The binder covered a broad surface of a nitroreductase: an N-terminal loop and the helix after it, rich in aromatic and aliphatic side chains, along with neighbouring strands, loops and helices that mixed polar and nonpolar groups. The binder itself was a 63-residue miniprotein with three helices.

Target sequence: MAEQKNDEFIEPSPEEIVLFTKEHVSQMEQSDGDDVWLLAGMDHVLVHTVGRKSGRMHKVALPFWADENGHRVVVGSFAGAAKHPSWFVNLSDRRANPQLLVRVQHATYWSVPEILEGDEYTKTWSALTADRAYYANYQTRTDRQIPLIRLPETSVIASRG

Starting binder sequence: RRRFSFSSSESSEDTVEFLFDIIRNNDGSSVYFDKLFFLLDIFVNFNEEDDFPEIEKLLSMLA

A model of the two together, with the target as the first chain:
């Protein structure tokens, strides 16, 4: 199947990106459907962080990648932006975020996030980019090391569905 | 047949619905694939107003 080429693809404005993100989170809060939680062929988590300065709750819908042991990994890629995404910066502040409230399609749990380093980072990055090659492209666009964060289930709060 | 054409002057909500439809119907073989994954990575990583200047820079790379 071929639709019209790039000439008919309308790039969203920055304001439309904000709206898309808020709408996706809203849908995740209202539905357990695959069409919400499995977006673009990727399973998603809904992560809640506390802003390290504001104290406000922030919600972010992130695709995750399952490592060889089935653990969920989220990627702070931000399409290769020069700066880390704000959710990662907040997550890294362990005083503000000693643990995270994480929702997946059918469960909610507390997670103490694990920011991967050293050999563990290298092995995970190699496996991730072998499976999802576009992350390697994003890394070529930035001097920061794109972070990998494991979100283990520290305790389950409730099963959904 | 369903056809999603945006009036570029009309509604941001229509644009957002169009993007959801493209992403949900995408099987990885679409001519939009690279742009869609780039945009999706922006969407999922945007979280706060402090991220907004990075969005503007990233969008300029789609042109």

Every structure and binding outcome here came from computation, not experiment. Each candidate was made by changing the best design so far and was then compared with it.

## Candidate 1: positions 41, 48 and 52

With glutamate in place of Asp41, alanine in place of Glu48 and tyrosine in place of Phe52, predicted affinity was lower, and the changes were dropped. No reliable binding arrangement emerged. Binder Asp41 had hydrogen-bonded to target Ser77 and the backbone of Phe78 and Ala79, a network that a longer side chain might overshoot. However, alanine also removed hydrogen-bonding capacity, and tyrosine added a hydroxyl to a nonpolar contact.

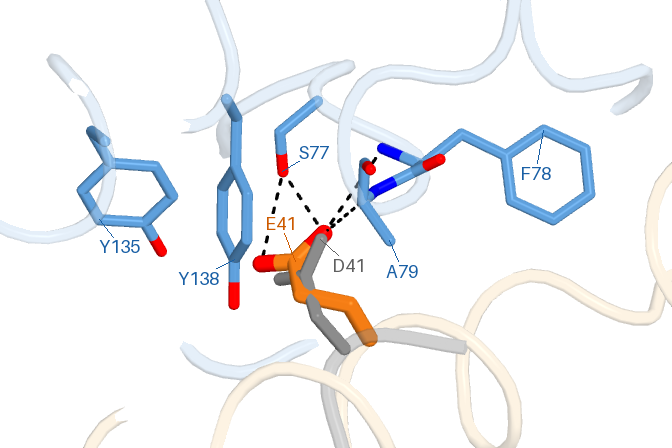
Glutamate (orange, new) in place of binder Asp41 (gray, old), with target Ser77, Phe78, Ala79 and Tyr138 in blue. In every panel, a dashed line is a polar contact in that particular model; some don't hold up in repeat predictions, and the text doesn't count them.

## Candidate 2: positions 13 and 18

Arginine in place of Glu13 and tyrosine in place of Phe18 were predicted to boost binding, and both were kept. Binder Phe18 had lacked a stable partner, whereas tyrosine lay against target Ile10 and hydrogen-bonded to its backbone. The arginine made no lasting contact, so the added hydroxyl seemed the likelier contributor.

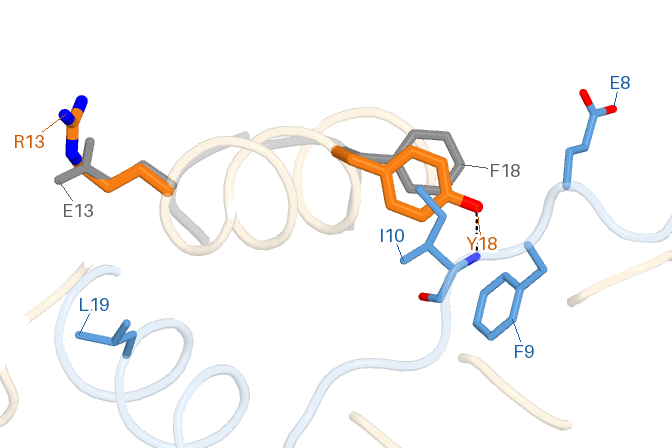
Tyrosine in place of binder Phe18 and arginine in place of Glu13, with target Phe9, Ile10 and Leu19.

## Candidate 3: positions 43 and 55

A candidate with alanine in place of Phe43 and valine in place of Ile55 outperformed in silico and became the best design so far. The binder's ring at 43 had rested on target Leu62 and Pro63; alanine instead touched target Phe20, with a backbone hydrogen bond to Thr21. Valine preserved contact with target Pro14, Ile17 and Phe78. Less bulk may have let the binder settle more comfortably.

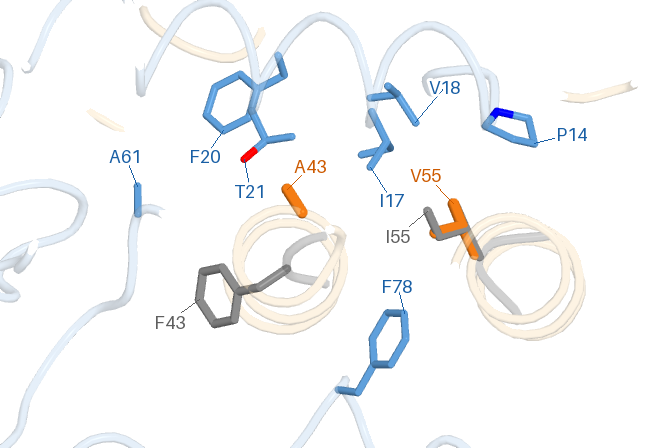
Alanine in place of binder Phe43 and valine in place of Ile55, with target Pro14, Ile17, Phe20, Thr21 and Phe78.

## Candidate 4: positions 11 and 16

Computed binding went down sharply with asparagine in place of Ser11 and methionine in place of Val16, so neither stayed. Position 11 hardly engaged the target in either form. Binder Val16 had fitted against target Leu19 and Phe20, but methionine left Leu19 and reached polar Glu23 and Gln27, probably a poorer match. Binder Ser12 also lost its hydrogen bond to target Glu16.

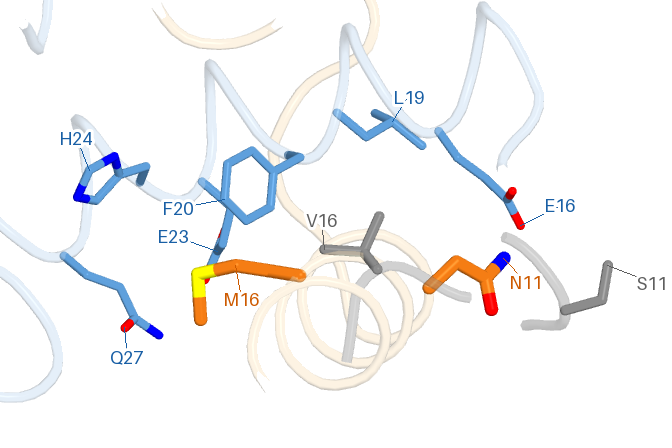
Methionine in place of binder Val16 and asparagine in place of Ser11, with target Glu16, Leu19, Phe20 and Glu23.

## Candidate 5: positions 20, 38 and 47

Lysine in place of Phe20, tyrosine in place of Phe38 and valine in place of Asn47 made the modelled interaction much weaker and were discarded. The binder could not be placed with confidence. Putting a charge where its ring had met target Phe20, Glu23 and His24 was one plausible cause, though the other changes could not be excluded.

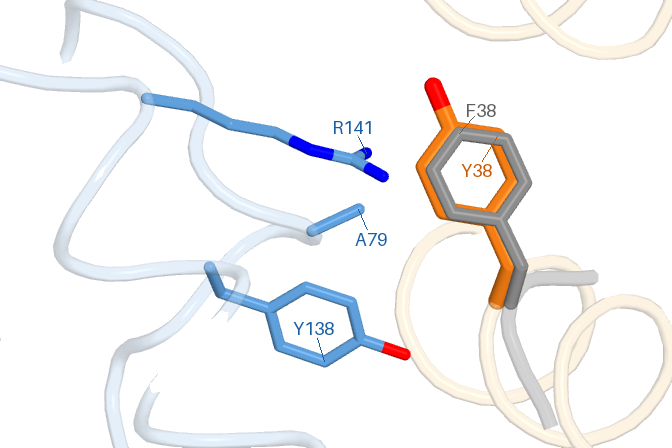
Tyrosine in place of binder Phe38, with target Ala79, Tyr138 and Arg141.

## Candidate 6: positions 23, 32 and 48

Predicted affinity was higher with leucine in place of Ile23, histidine in place of Tyr32 and glutamine in place of Glu48, and all were carried forward. Leucine stayed against target Phe20 and Leu39 while its backbone hydrogen-bonded to that of Ala40. Glutamine retained the hydrogen bond to target Asn90, suggesting that charge was unnecessary there. Histidine gave up contact with target Phe9. No single change could be credited.

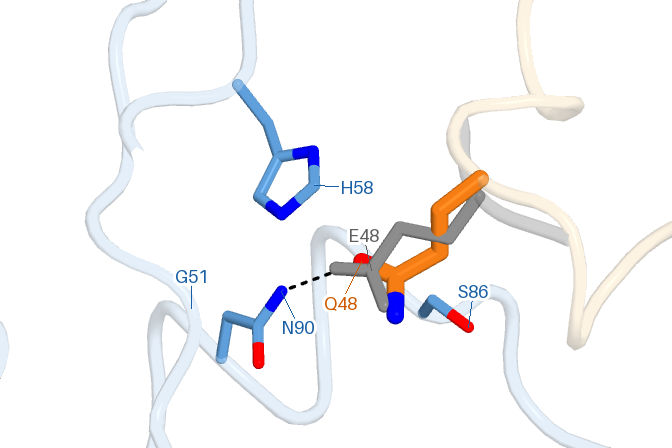
Glutamine in place of binder Glu48, with target His58, Ser86 and Asn90.

## Candidate 7: positions 44 and 54

Serine in place of Val44 and asparagine in place of Glu54 left computed binding about level and were not adopted. Position 44 exchanged target Pro63 for Leu62, while position 54 held on to target Phe78 and Ala81 but released Lys83.

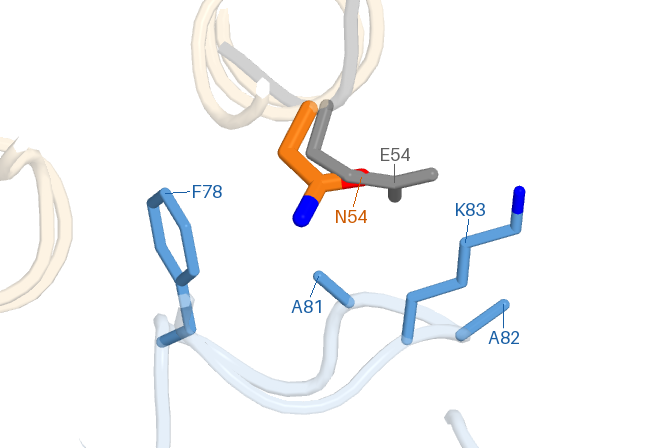
Asparagine in place of binder Glu54, with target Phe78, Ala81 and Lys83.

## Candidate 8: positions 18, 20 and 63

With methionine in place of Tyr18, tryptophan in place of Phe20 and asparagine in place of Ala63, the binder underperformed badly in silico, and the changes were abandoned. Methionine lost contact with target Phe9, and position 63 remained unengaged. Tryptophan extended to target Gln27 and Leu39, but binder Leu40 and Ala43 came away from target Phe20. The larger ring may have crowded its neighbours.

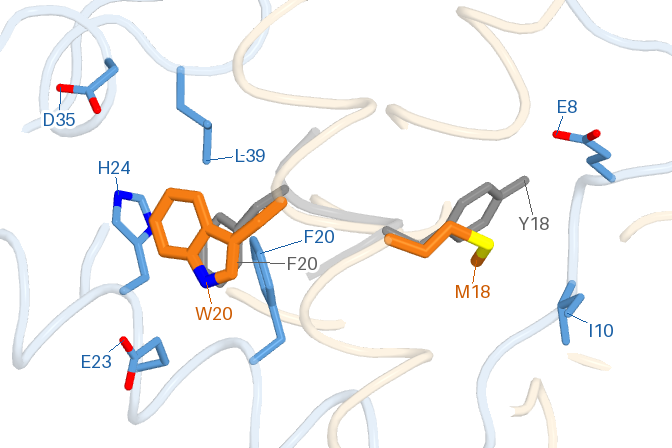
Tryptophan in place of binder Phe20 and methionine in place of Tyr18, with target Ile10, Phe20, His24 and Leu39.

## Candidate 9: positions 43, 48 and 54

Arginine in place of Ala43, tyrosine in place of Gln48 and arginine in place of Glu54 were predicted to diminish binding greatly, and none was kept. Both arginines found hydrogen bonds, but the binder shifted, and position 48 lost target His58, Ser86 and Asn90. Renewed bulk at 43 may have contributed to the displacement.

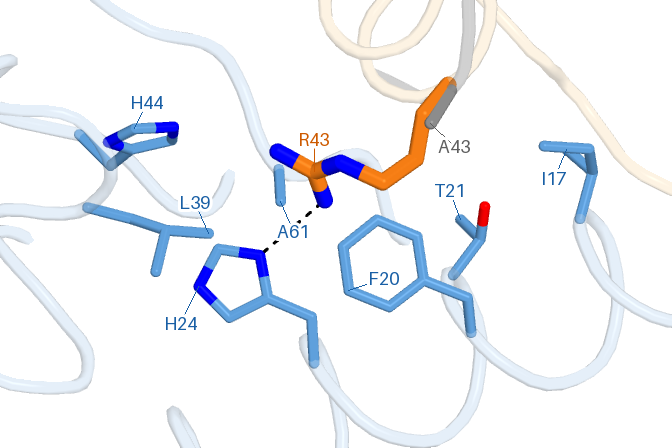
Arginine in place of binder Ala43, with target Phe20, Thr21 and His24.

## Candidate 10: positions 42 and 62

The modelled interaction became far weaker with proline in place of Ile42 and glutamate in place of Leu62, so both were dropped. These positions had only grazed the target; now proline met its Phe78 and Ala79, and glutamate formed a salt bridge with its Arg141. Yet binder Thr15 and Leu39 lost target Pro12. Proline lacks a backbone amide hydrogen and may have distorted the second helix.

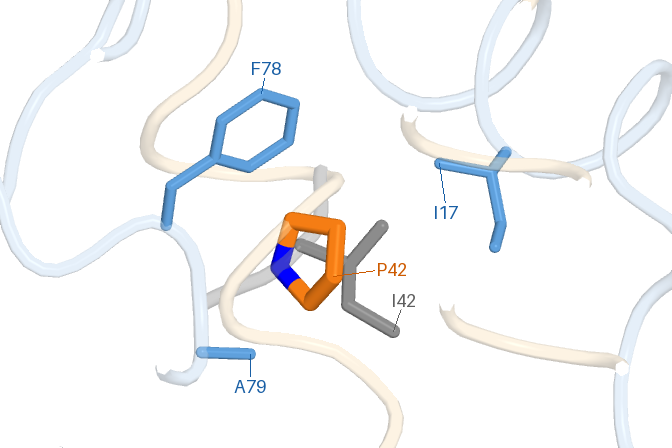
Proline in place of binder Ile42, with target Ile17, Phe78 and Ala79.

## Candidate 11: positions 19 and 39

Isoleucine in place of Leu19 and histidine in place of Leu39 lowered predicted affinity and were set aside. Isoleucine kept the same partners, target Pro12 and Phe20. Histidine added target Glu11 to Phe9 and Pro12, but its polar ring perhaps suited that largely nonpolar patch less well.

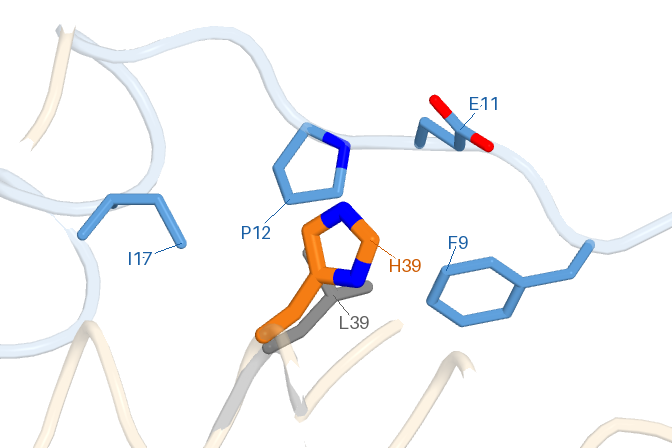
Histidine in place of binder Leu39, with target Phe9, Glu11 and Pro12.

## Candidate 12: positions 20, 42 and 56

Leucine in place of Phe20, lysine in place of Ile42 and leucine in place of Glu56 sent computed binding steeply down, and all were discarded. No dependable complex was obtained. Every replacement of binder Phe20 had now accompanied a large predicted loss, hinting that its size and shape mattered, although it was never changed alone.

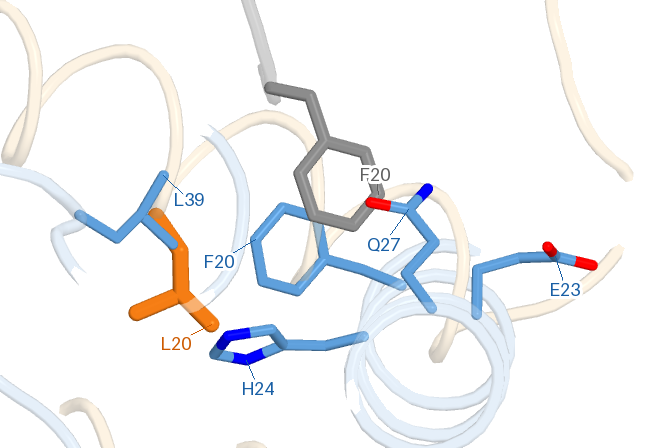
Leucine in place of binder Phe20, overlaid on the earlier design's pose, with target Phe20, Glu23 and His24.

## Candidate 13: positions 44 and 45

A binder with tyrosine in place of Val44 and isoleucine in place of Asn45 underperformed by a wide margin in silico and was not pursued. Tyrosine spread across target Ala61, Leu62 and Pro63, and its backbone hydrogen-bonded to Trp87. However, isoleucine could not reproduce asparagine's hydrogen bond to that tryptophan, and binder Asn47 lost target Lys59 and Trp87. Disturbing this polar network probably outweighed the added packing.

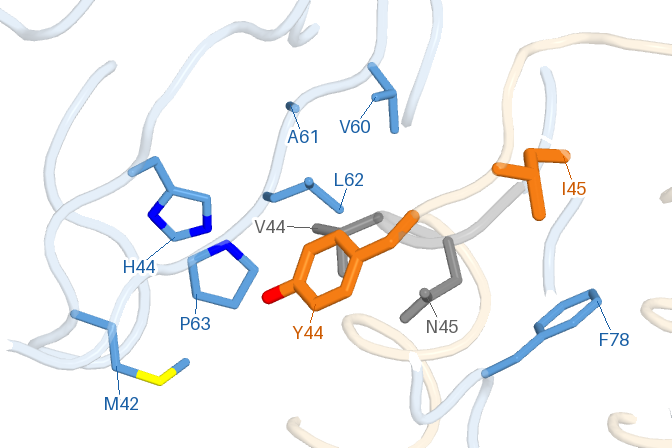
Tyrosine in place of binder Val44 and isoleucine in place of Asn45, with target Ala61, Leu62, Pro63 and Phe78.

## Candidate 14: positions 26 and 47

With isoleucine in place of Asn26 and serine in place of Asn47, the modelled interaction got stronger, giving a new best design so far. Isoleucine turned a glancing contact with target Ala40 into nonpolar packing, a plausible benefit. Serine touched target Val60 instead of Lys59 and Trp87, so those earlier contacts appeared dispensable.

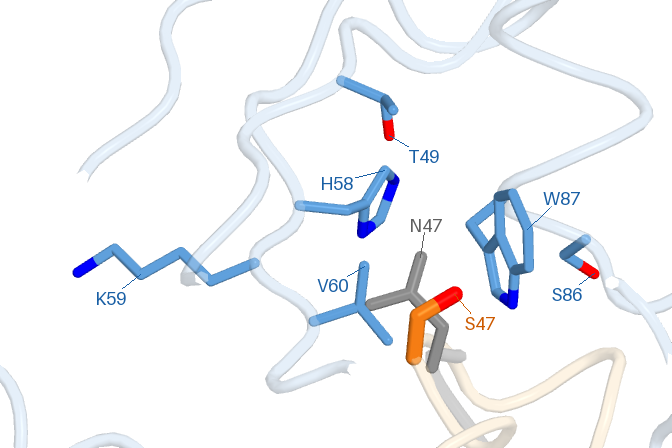
Serine in place of binder Asn47, with target Lys59, Val60 and Trp87.

## Candidate 15: positions 4 and 54

Predicted affinity was essentially unchanged by leucine in place of Phe4 and glutamine in place of Glu54, and neither was retained. Position 4 had no persistent partner. Glutamine added hydrogen bonds to the backbone of target Ala82 and Lys83, without evident benefit.

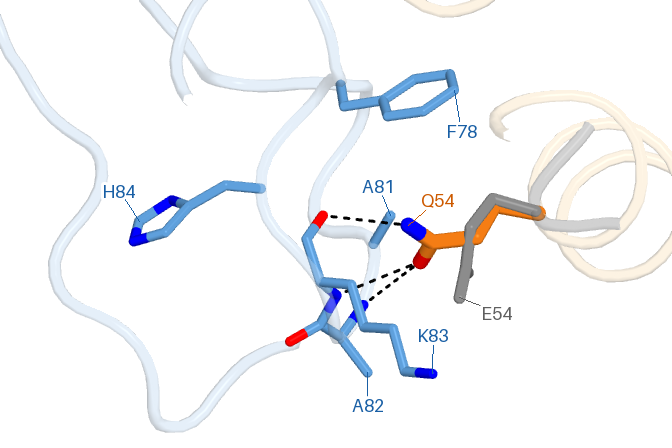
Glutamine in place of binder Glu54, with target Phe78, Ala81, Ala82 and Lys83.

## Candidate 16: positions 28, 44 and 54

Computed binding went up with proline in place of Gly28, serine in place of Val44 and asparagine in place of Glu54, and all were kept. Serine again touched target Leu62, and asparagine now hydrogen-bonded to the backbone of target Lys83. That pair had been neutral earlier, so the proline, despite making no stable contact, may have helped by stiffening its loop. The changes adopted at 26 and 47 could also have altered the pair's effect.

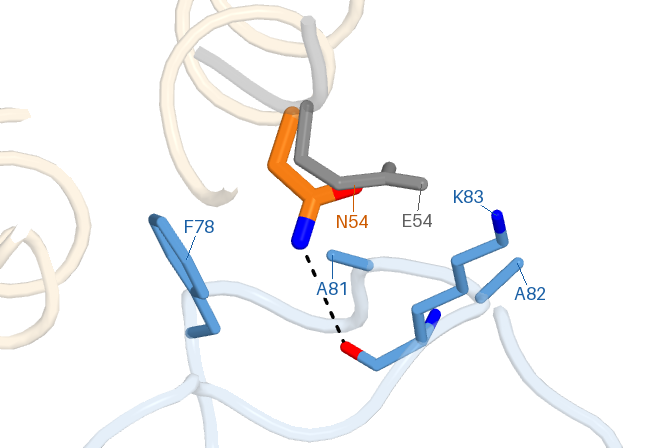
Asparagine in place of binder Glu54, with target Phe78, Ala81, Ala82 and Lys83.

## What the predictions favored

Candidate 16 was the best overall, with a confidently modelled interface and far higher predicted affinity than the start.

Final binder sequence: RRRFSFSSSESSRDTVEYLFDILRNIDPSSVHFDKLFFLLDIASNFSQEDDFPNVEKLLSMLA

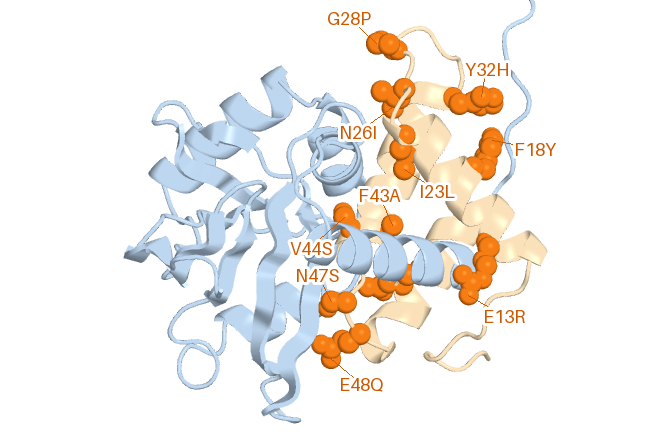
The whole final complex, with the target in pale blue, the binder in pale orange and side chains that differ from the start as orange spheres.

Because changes came in groups, individual preferences remained inferences. The predictions favored nonpolar binder residues along the target's N-terminal loop and helix: Val16, Leu19, Phe20 and Leu23 around target Phe20, Leu39 against target Phe9 and Pro12, and Val55 against target Pro14 and Ile17. Binder Tyr18 paired a ring with a hydrogen bond to the backbone of target Ile10, and binder Ile26 covered target Ala40.

Elsewhere, they favored precisely placed polar groups: binder Asp41 at target Ser77 to Ala79, binder Asn45 at target Trp87, and binder Gln48 at target His58 and Asn90. Small side chains suited binder positions 43, 44 and 47, while 54 tolerated several polar ones.

The predictions argued against replacing binder Phe20, adding bulk at 16, 43 or 44, putting proline inside the second helix, and giving up hydrogen bonding at 45 or 48. Extra contacts were no guarantee of better computed binding when established ones were lost.